User: The surface this binder covers is mostly beta strand, with hydrophobic side chains among polar and charged ones. The target is a lipid/polyisoprenoid-binding YceI-like domain-containing protein from Bacteroidota, and the design is a 65-residue minibinder.

Target: MQRTLTNTSASILVIMMAMGTFSLSAQKLITKTMVVDFYSTTPIEDIKAHLEDGLGIINTASNKAVFQVKIESFEFEKALMQEHFNENYLHSVRYPKAIFSVTIEGMEDWSNQGEHAVNLVGDMLVHGVTKSINVPAIIAINQAVGMELTANFTIKPEDHGIEVPSLVVAKIAESIDIHVKATFK

Starting binder: MTKEEFIKAVKEIAKKAKSEDDFYNEVDEVAAIFYFDNGDDFTIEEFEEFEKEVVEKYYKEYFKQ

Structure prediction before any mutation:
């Protein structure tokens, strides 16, 4: 068994060395490779997008977390749809990020191995509009492998001020299914 | 992380970044840590405005000459 409880996450330590020390307390978990998939199902076609460079931070002492993605990181099967997504719907130059700032409710003991059903309760910023949301999630802990958070939820473009032309509405669902997988070591 | 530490980190990232993409990716990590440490003091909107201001300053100094 390794005794090195103090030297977690090289990324955090590098920042602290550059700026002085804040307490890492080994209680901040960071991922830079969070996977996000979204699905929009229509009678005519299924629309999928995928990214693998999402950022997630969890503080296990406070049960607070922040999850962030760059809108331009979403890859679509069809290049024209990706262009429209960024330029016409999300306006990613003006609103480059989506941010989910939450408290993890229902997590009692981060040392317990196995699957834990939790709720991510907080604020979702998309397209410059913040909305409160409750997202059910599963946190799976394995001391040998690490921790994995998965969640499935929906958002509505309308809730975030995203305008979809009426001619397109018949081809784009009113709500978007989102799958998130964040792996922390 | 304090405001001063965040500003300094963004400056150092800009000085060392190998590309614009490298700069933004490293800044995104530091900005999320800053927000995480100070989230009770900011709305998400206030944080986005502050981050944008600091990032634009050092982007201009190191990439737009």
């Amino acid at each position: 068994m390794q005794r090195t409880l103090t030297n977690t996450s090289a990324s955090i330590l590098v920042i602290m060395m550059a700026m002085g020390t804040f307490s890492l307390s080994a209680q901040k978990l960071i991922t830079k490779t969070m996977v996000v998939d979204f699905y929009s199902t229509t009678p005519i076609e299924d629309i999928k997008a995928h990214l693998e460079d999402g950022l997630g931070i969890i503080n296990t002492a406070s049960n607070k977390a922040v999850f962030q993605v760059k809108i331009e990181s979403f890859e679509f099967e069809k290049a024209l749809m990706q262009e429209h997504f960024n330029e016409n719907y999300l306006h990613s130059v003006r609103y480059p990020k989506a941010i989910f700032s939450v408290t993890i409710e229902g997590m009692e003991d981060w040392s317990n191995q196995g699957e834990h059903a939790v709720n991510l309760v907080g604020d979702m910023l998309v397209h410059g509009v913040t909305k409160s949301i409750n997202v059910p999630a599963i946190i799976a802990i394995n001391q040998a492998v690490g921790m994995e958070l998965t969640a499935n939820f929906t958002i509505k473009p309308e809730d975030h001020g995203i305008e979809v032309p009426s001619l397109v509405v018949a081809k784009i669902a009113e709500s978007i299914d989102i799958h998130v997988k964040a792996t922390f070591k | 992380m304090t405001k001063e530490e965040f500003i300094k980190a963004v400056k150092e990232i800009a000085k060392k970044a190998k590309s614009e993409d490298d700069f933004y990716n490293e800044v995104d990590e530091v900005a999320a840590i800053f927000y995480f440490d100070n989230g009770d003091d900011f709305t998400i909107e206030e944080f986005e405005e502050f981050e944008k201001e600091v990032v634009e300053k050092y982007y201009k100094e190191y990439f737009k000459q």

How are mutations in the binder judged?

Reply: Each variant is built from the best design so far, called the reference, and compared with it. All structures and shifts in binding are computed, with no measurement to confirm them.

User: What does Phe36Pro do in helix 2?

Reply: Predicted affinity decreases, so the starting design stays the reference. Neither design is placed reliably on the target, so contacts cannot explain this, though proline may disturb the helix.

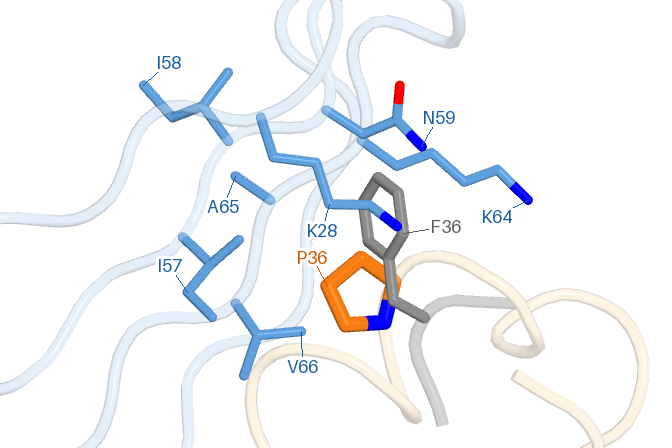
Phe36Pro, with the old side chain gray, the new one orange, and target residues including Ile57, Lys64 and Val66 blue. The close-ups each come from a single predicted structure, whose polar contacts are dashed; the text goes by what most predictions agree on, which may be fewer bonds.

User: And Glu29Pro with Glu45Gln?

Reply: Predicted affinity is about the same, and neither is kept. These positions lie in helices 2 and 3 respectively, but the binder's placement remains too uncertain to interpret.

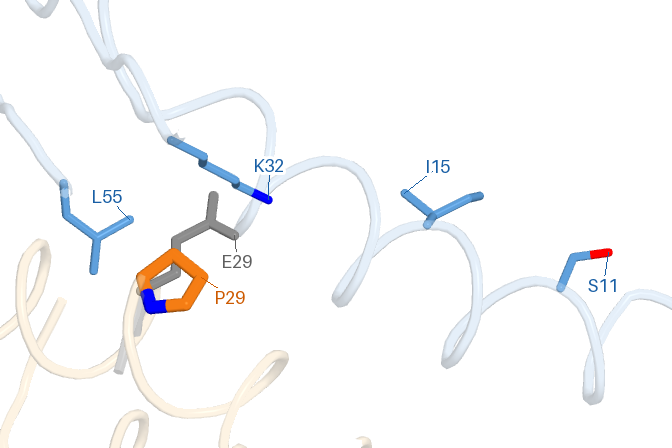
Glu29Pro with target Ser11, Ile15, Lys32 and Leu55.

User: What about Val30Leu?

Reply: Predicted affinity increases, making this the reference. The binder now has a defined placement, yet its Leu30 makes no consistent target contact. The larger side chain might help settle helix 2, but contacts do not explain the gain.

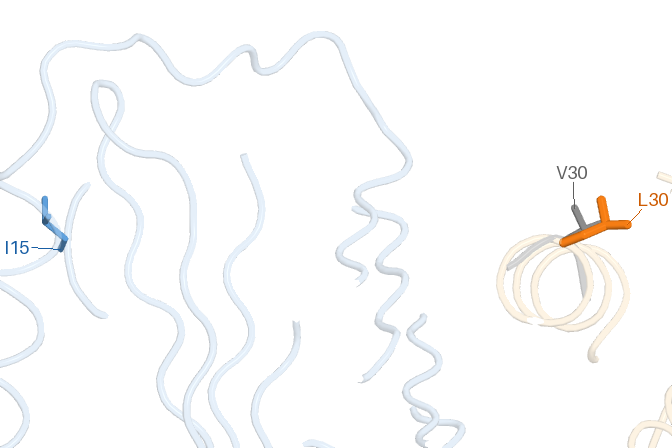
Val30Leu with target Ile15.

User: How do Asn25Gln and Ile33Val fare together?

Reply: They decrease predicted affinity and are dropped. In the reference's helix 2, Asn25 hydrogen-bonds to target Lys70, and Ile33 rests against target Ile30 and Ile57. The variant has no dependable placement, and either mutation could be responsible.

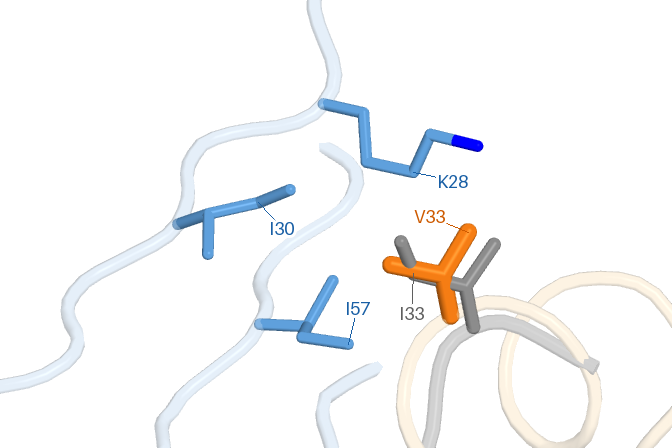
Ile33Val with target Lys28, Ile30 and Ile57.

User: What happens with Glu45Ser?

Reply: Predicted affinity holds roughly level, so the binder keeps Glu45. Glutamate hydrogen-bonds to target Thr130 while serine only grazes it, suggesting that this bond contributes little.

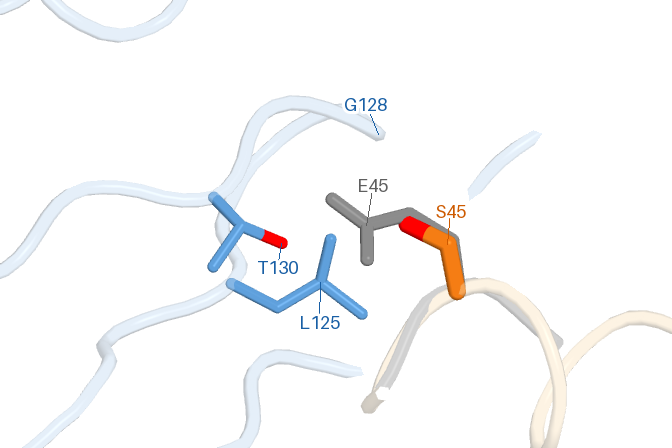
Glu45Ser with target Leu125, Gly128 and Thr130.

User: And Gly39Gln, in helix 2?

Reply: Predicted affinity increases, and the mutation is carried forward. Glycine has no lasting contact, whereas glutamine lies against target Lys64 and Val66 and hydrogen-bonds to target Ser101. That added reach probably helps. Elsewhere, binder Glu48 replaces Ile44 against target Ile99, binder Phe36 leaves target Lys64, and binder Lys52 loses its hydrogen bond to the backbone of target Arg94.

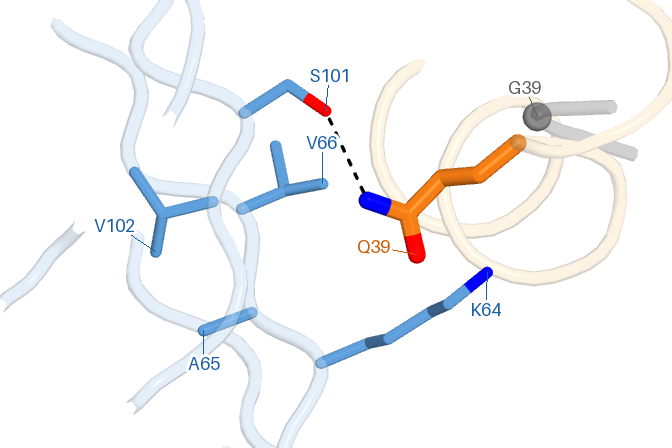
Gly39Gln with target Lys64, Val66 and Ser101.

User: What does Asp37Glu do in the same helix?

Reply: It leaves predicted affinity essentially unchanged and is not adopted. Both acids form a salt bridge with target Lys28, so the extra length appears tolerated.

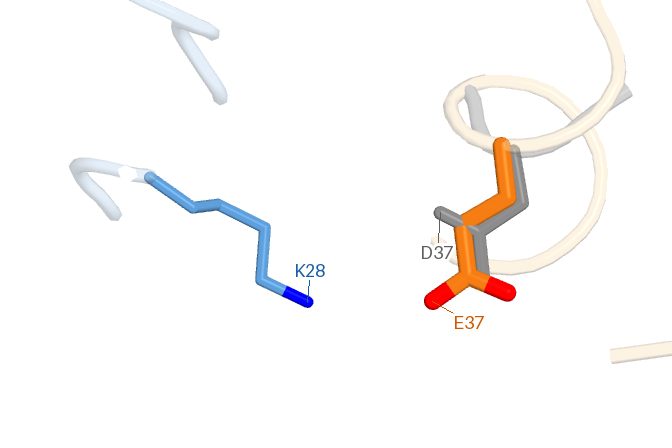
Asp37Glu with target Lys28.

User: And Asp37Tyr?

Reply: Predicted affinity decreases, so aspartate stays. Tyrosine leans on target Lys28 but cannot pair with its charge, a likely reason for the decline. Other contacts shift too, with binder Ala32 leaving target Leu55 and binder Phe36 leaving target Lys28 and Ile58.

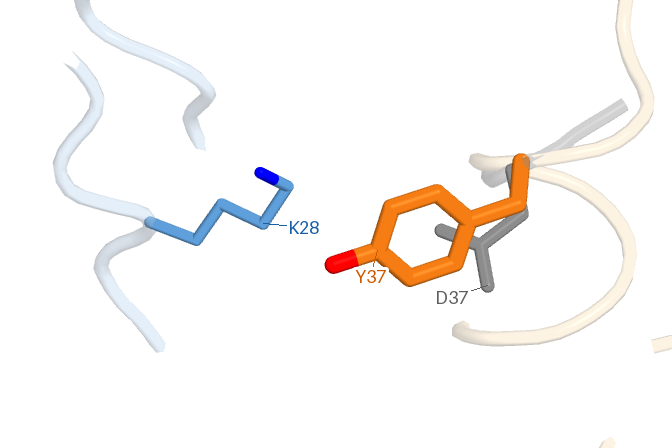
Asp37Tyr with target Lys28.

User: How does Glu29Val fare?

Reply: This variant decreases predicted affinity and is set aside. Valine still touches target Lys32 and adds target Leu55, but gives up glutamate's salt bridge to that lysine. The added packing apparently fails to compensate in this reference.

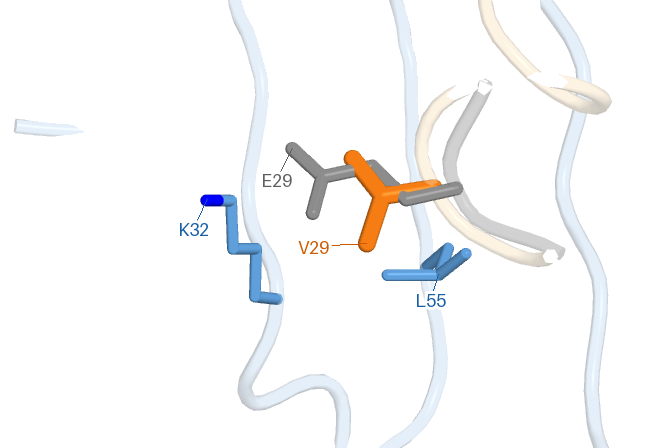
Glu29Val with target Lys32 and Leu55.

User: What about Ile44Thr, in helix 3?

Reply: Predicted affinity decreases, and the reference stands. Isoleucine sits against target Ser101, Asp123 and Leu125, while threonine meets target Ile99 and Leu125. A smaller, more polar side chain probably covers this partly hydrophobic patch less well. Binder Lys52 also approaches target Arg94, bringing positive charges together.

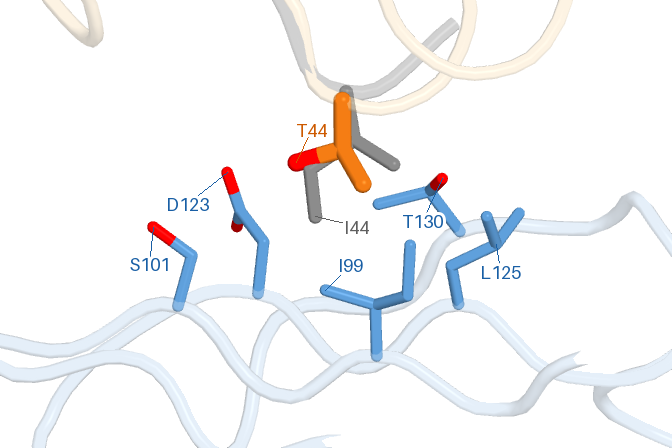
Ile44Thr with target Ile99, Ser101, Asp123 and Leu125.

User: What comes of Tyr35Phe with Asp37Gln?

Reply: Predicted affinity decreases sharply, and both are discarded. In helix 2, phenylalanine keeps tyrosine's packing against target Val66 and Ser101 and adds Ile99, but lacks the hydroxyl for the hydrogen bond to Ser101. Glutamine merely brushes target Lys28, where aspartate forms a salt bridge. Both polar losses may matter, but Tyr35Phe is not assessed alone.

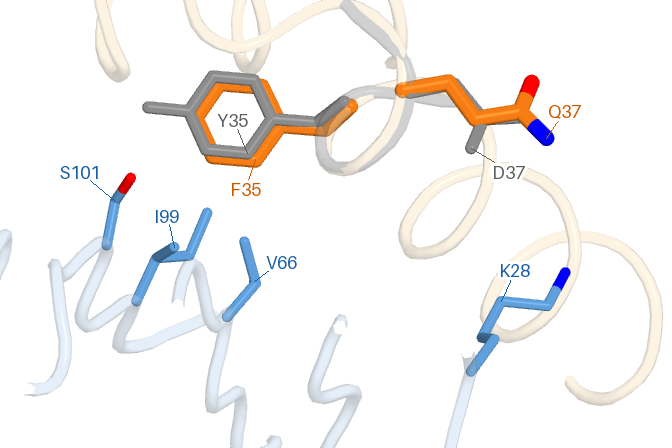
Tyr35Phe and Asp37Gln with target Lys28, Val66, Ile99 and Ser101.

User: And Ala32Leu, in helix 2?

Reply: Predicted affinity increases, giving a new reference. Alanine reaches only target Leu55, whereas leucine spans target Leu55, Ile57, Val66 and Gln68, plausibly filling space over these largely hydrophobic strands. Binder Ile33, Phe36 and Ile44 also gain packing. Meanwhile, binder Gln39 leaves target Val66, and binder Glu29 loses its salt bridge to target Lys32.

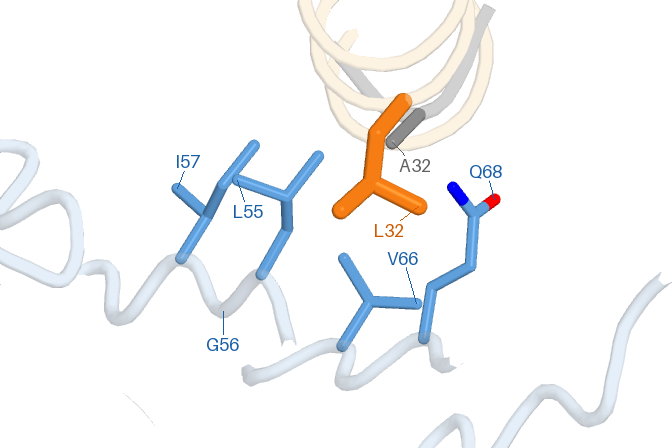
Ala32Leu with target Leu55, Ile57, Val66 and Gln68.

User: What does Glu51Gln do in helix 3?

Reply: It decreases predicted affinity, so glutamate remains. A salt bridge with target Lys97 becomes a hydrogen bond. Since the two side chains are similar in size, charge is probably what counts.

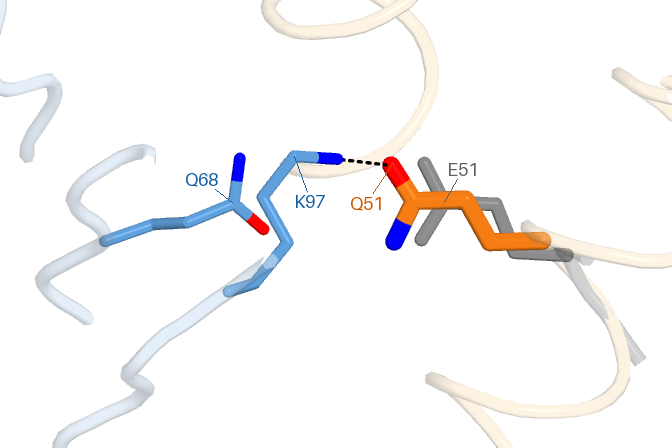
Glu51Gln with target Gln68 and Lys97.

User: How about Glu29Leu with Lys64Leu?

Reply: Predicted affinity increases, and both join the reference. Binder Glu29 only skims target Ile30 and Leu55, while leucine rests against target Lys32. Unlike Glu29Val earlier, this mutation has no salt bridge to sacrifice, which may explain the contrast. Binder position 64, in a loop, makes no persistent contact before or after. Neither mutation can be credited separately.

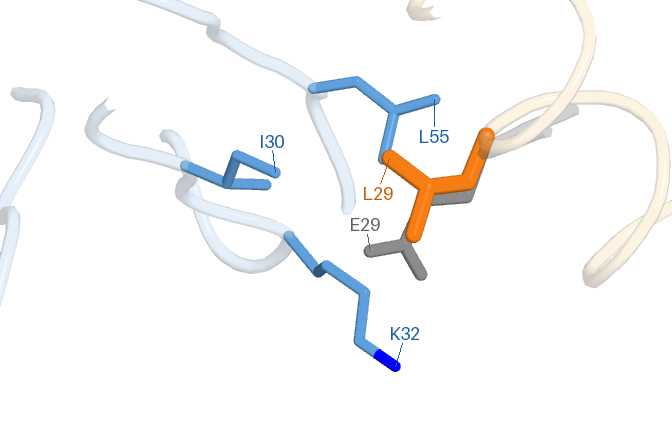
Glu29Leu with target Ile30, Lys32 and Leu55.

User: And Glu48Asn, in helix 3?

Reply: There is little change in predicted affinity, and the reference is retained. The side chain trades contact with target Ile99 for target Leu125, apparently an even exchange.

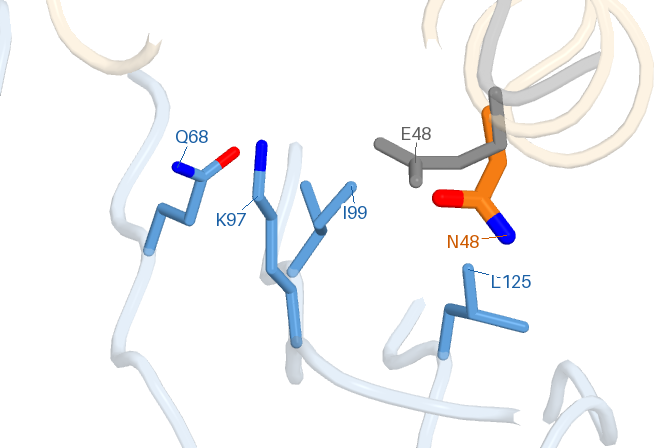
Glu48Asn with target Gln68, Lys97, Ile99 and Leu125.

User: What happens with Asn25Arg and Asp28Val, in helix 2?

Reply: Predicted affinity decreases greatly, so neither is kept. Binder Asn25's hydrogen bond to target Lys70 and binder Asp28's salt bridge to target Lys97 disappear, and both replacements lie against target Leu55. Contacts shift along helix 3 as well. The lost polar pairs may help position the binder, though their separate roles are unresolved.

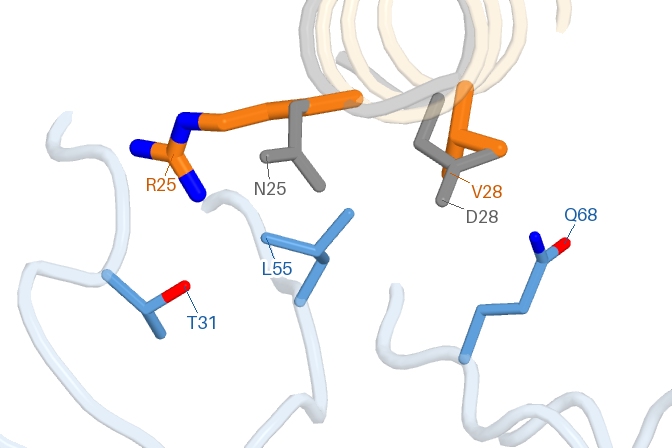
Asp28Val and Asn25Arg, with the old binder overlaid on the new pose, and target Thr31, Leu55 and Gln68.

User: What about Ile33Glu with Ile44Leu?

Reply: The pair increases predicted affinity and is carried forward. Binder Glu33 keeps contact with target Ile57 but loses target Ile30. Binder Leu44 covers target Ile99, Ser101, Asp123 and Leu125, just as isoleucine does. Binder Glu45 gains a hydrogen bond to the backbone of target Thr130, and binder Glu48 moves from target Ile99 to Leu125. Helix 3 may sit more snugly, but neither mutation's contribution is isolated.

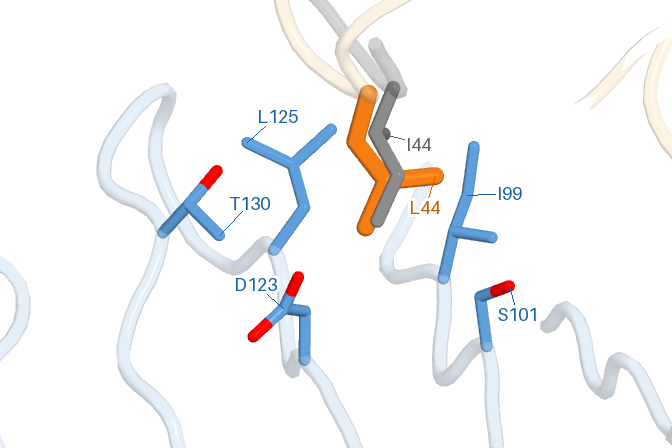
Ile44Leu with target Ile99, Ser101, Asp123, Leu125 and Thr130.

User: Which design is best overall?

Reply: The current reference, carrying Glu29Leu, Val30Leu, Ala32Leu, Ile33Glu, Gly39Gln, Ile44Leu and Lys64Leu. Its predicted affinity is far above that of the start, and its interface is modelled with confidence.

Final binder: MTKEEFIKAVKEIAKKAKSEDDFYNEVDLLALEFYFDNQDDFTLEEFEEFEKEVVEKYYKEYFLQ

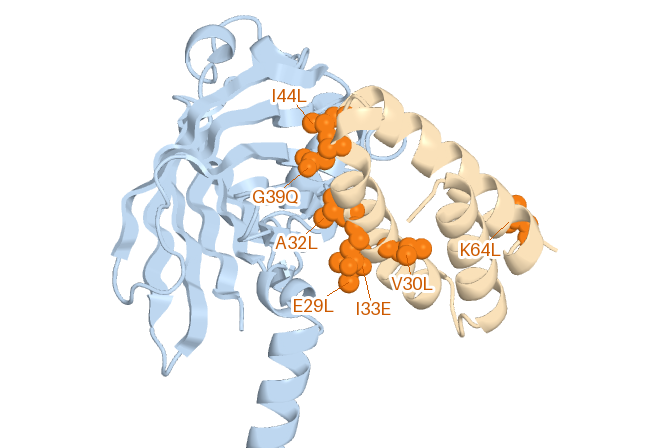
The whole final complex, with the target pale blue, the binder pale orange and side chains that differ from the start as orange spheres.

User: What does this target want from a binder?

Reply: The predictions favor sizable hydrophobic side chains across its strands. From binder helix 2, Leu32 and Phe36 cover the patch around target Ile57 and Val66. From helix 3, Leu44 and Phe47 meet target Ile99, with Leu44 extending to target Leu125.

They also favor polar partners around that packing: binder Tyr35 and Gln39 hydrogen-bonding to target Ser101, an acid at binder position 37 for target Lys28, and acids at binder positions 28 and 51 for target Lys97. Binder positions 45 and 48 appear more tolerant. The predictions argue against proline at binder position 36, a small polar residue at 44, and exchanging an existing salt bridge for a neutral contact.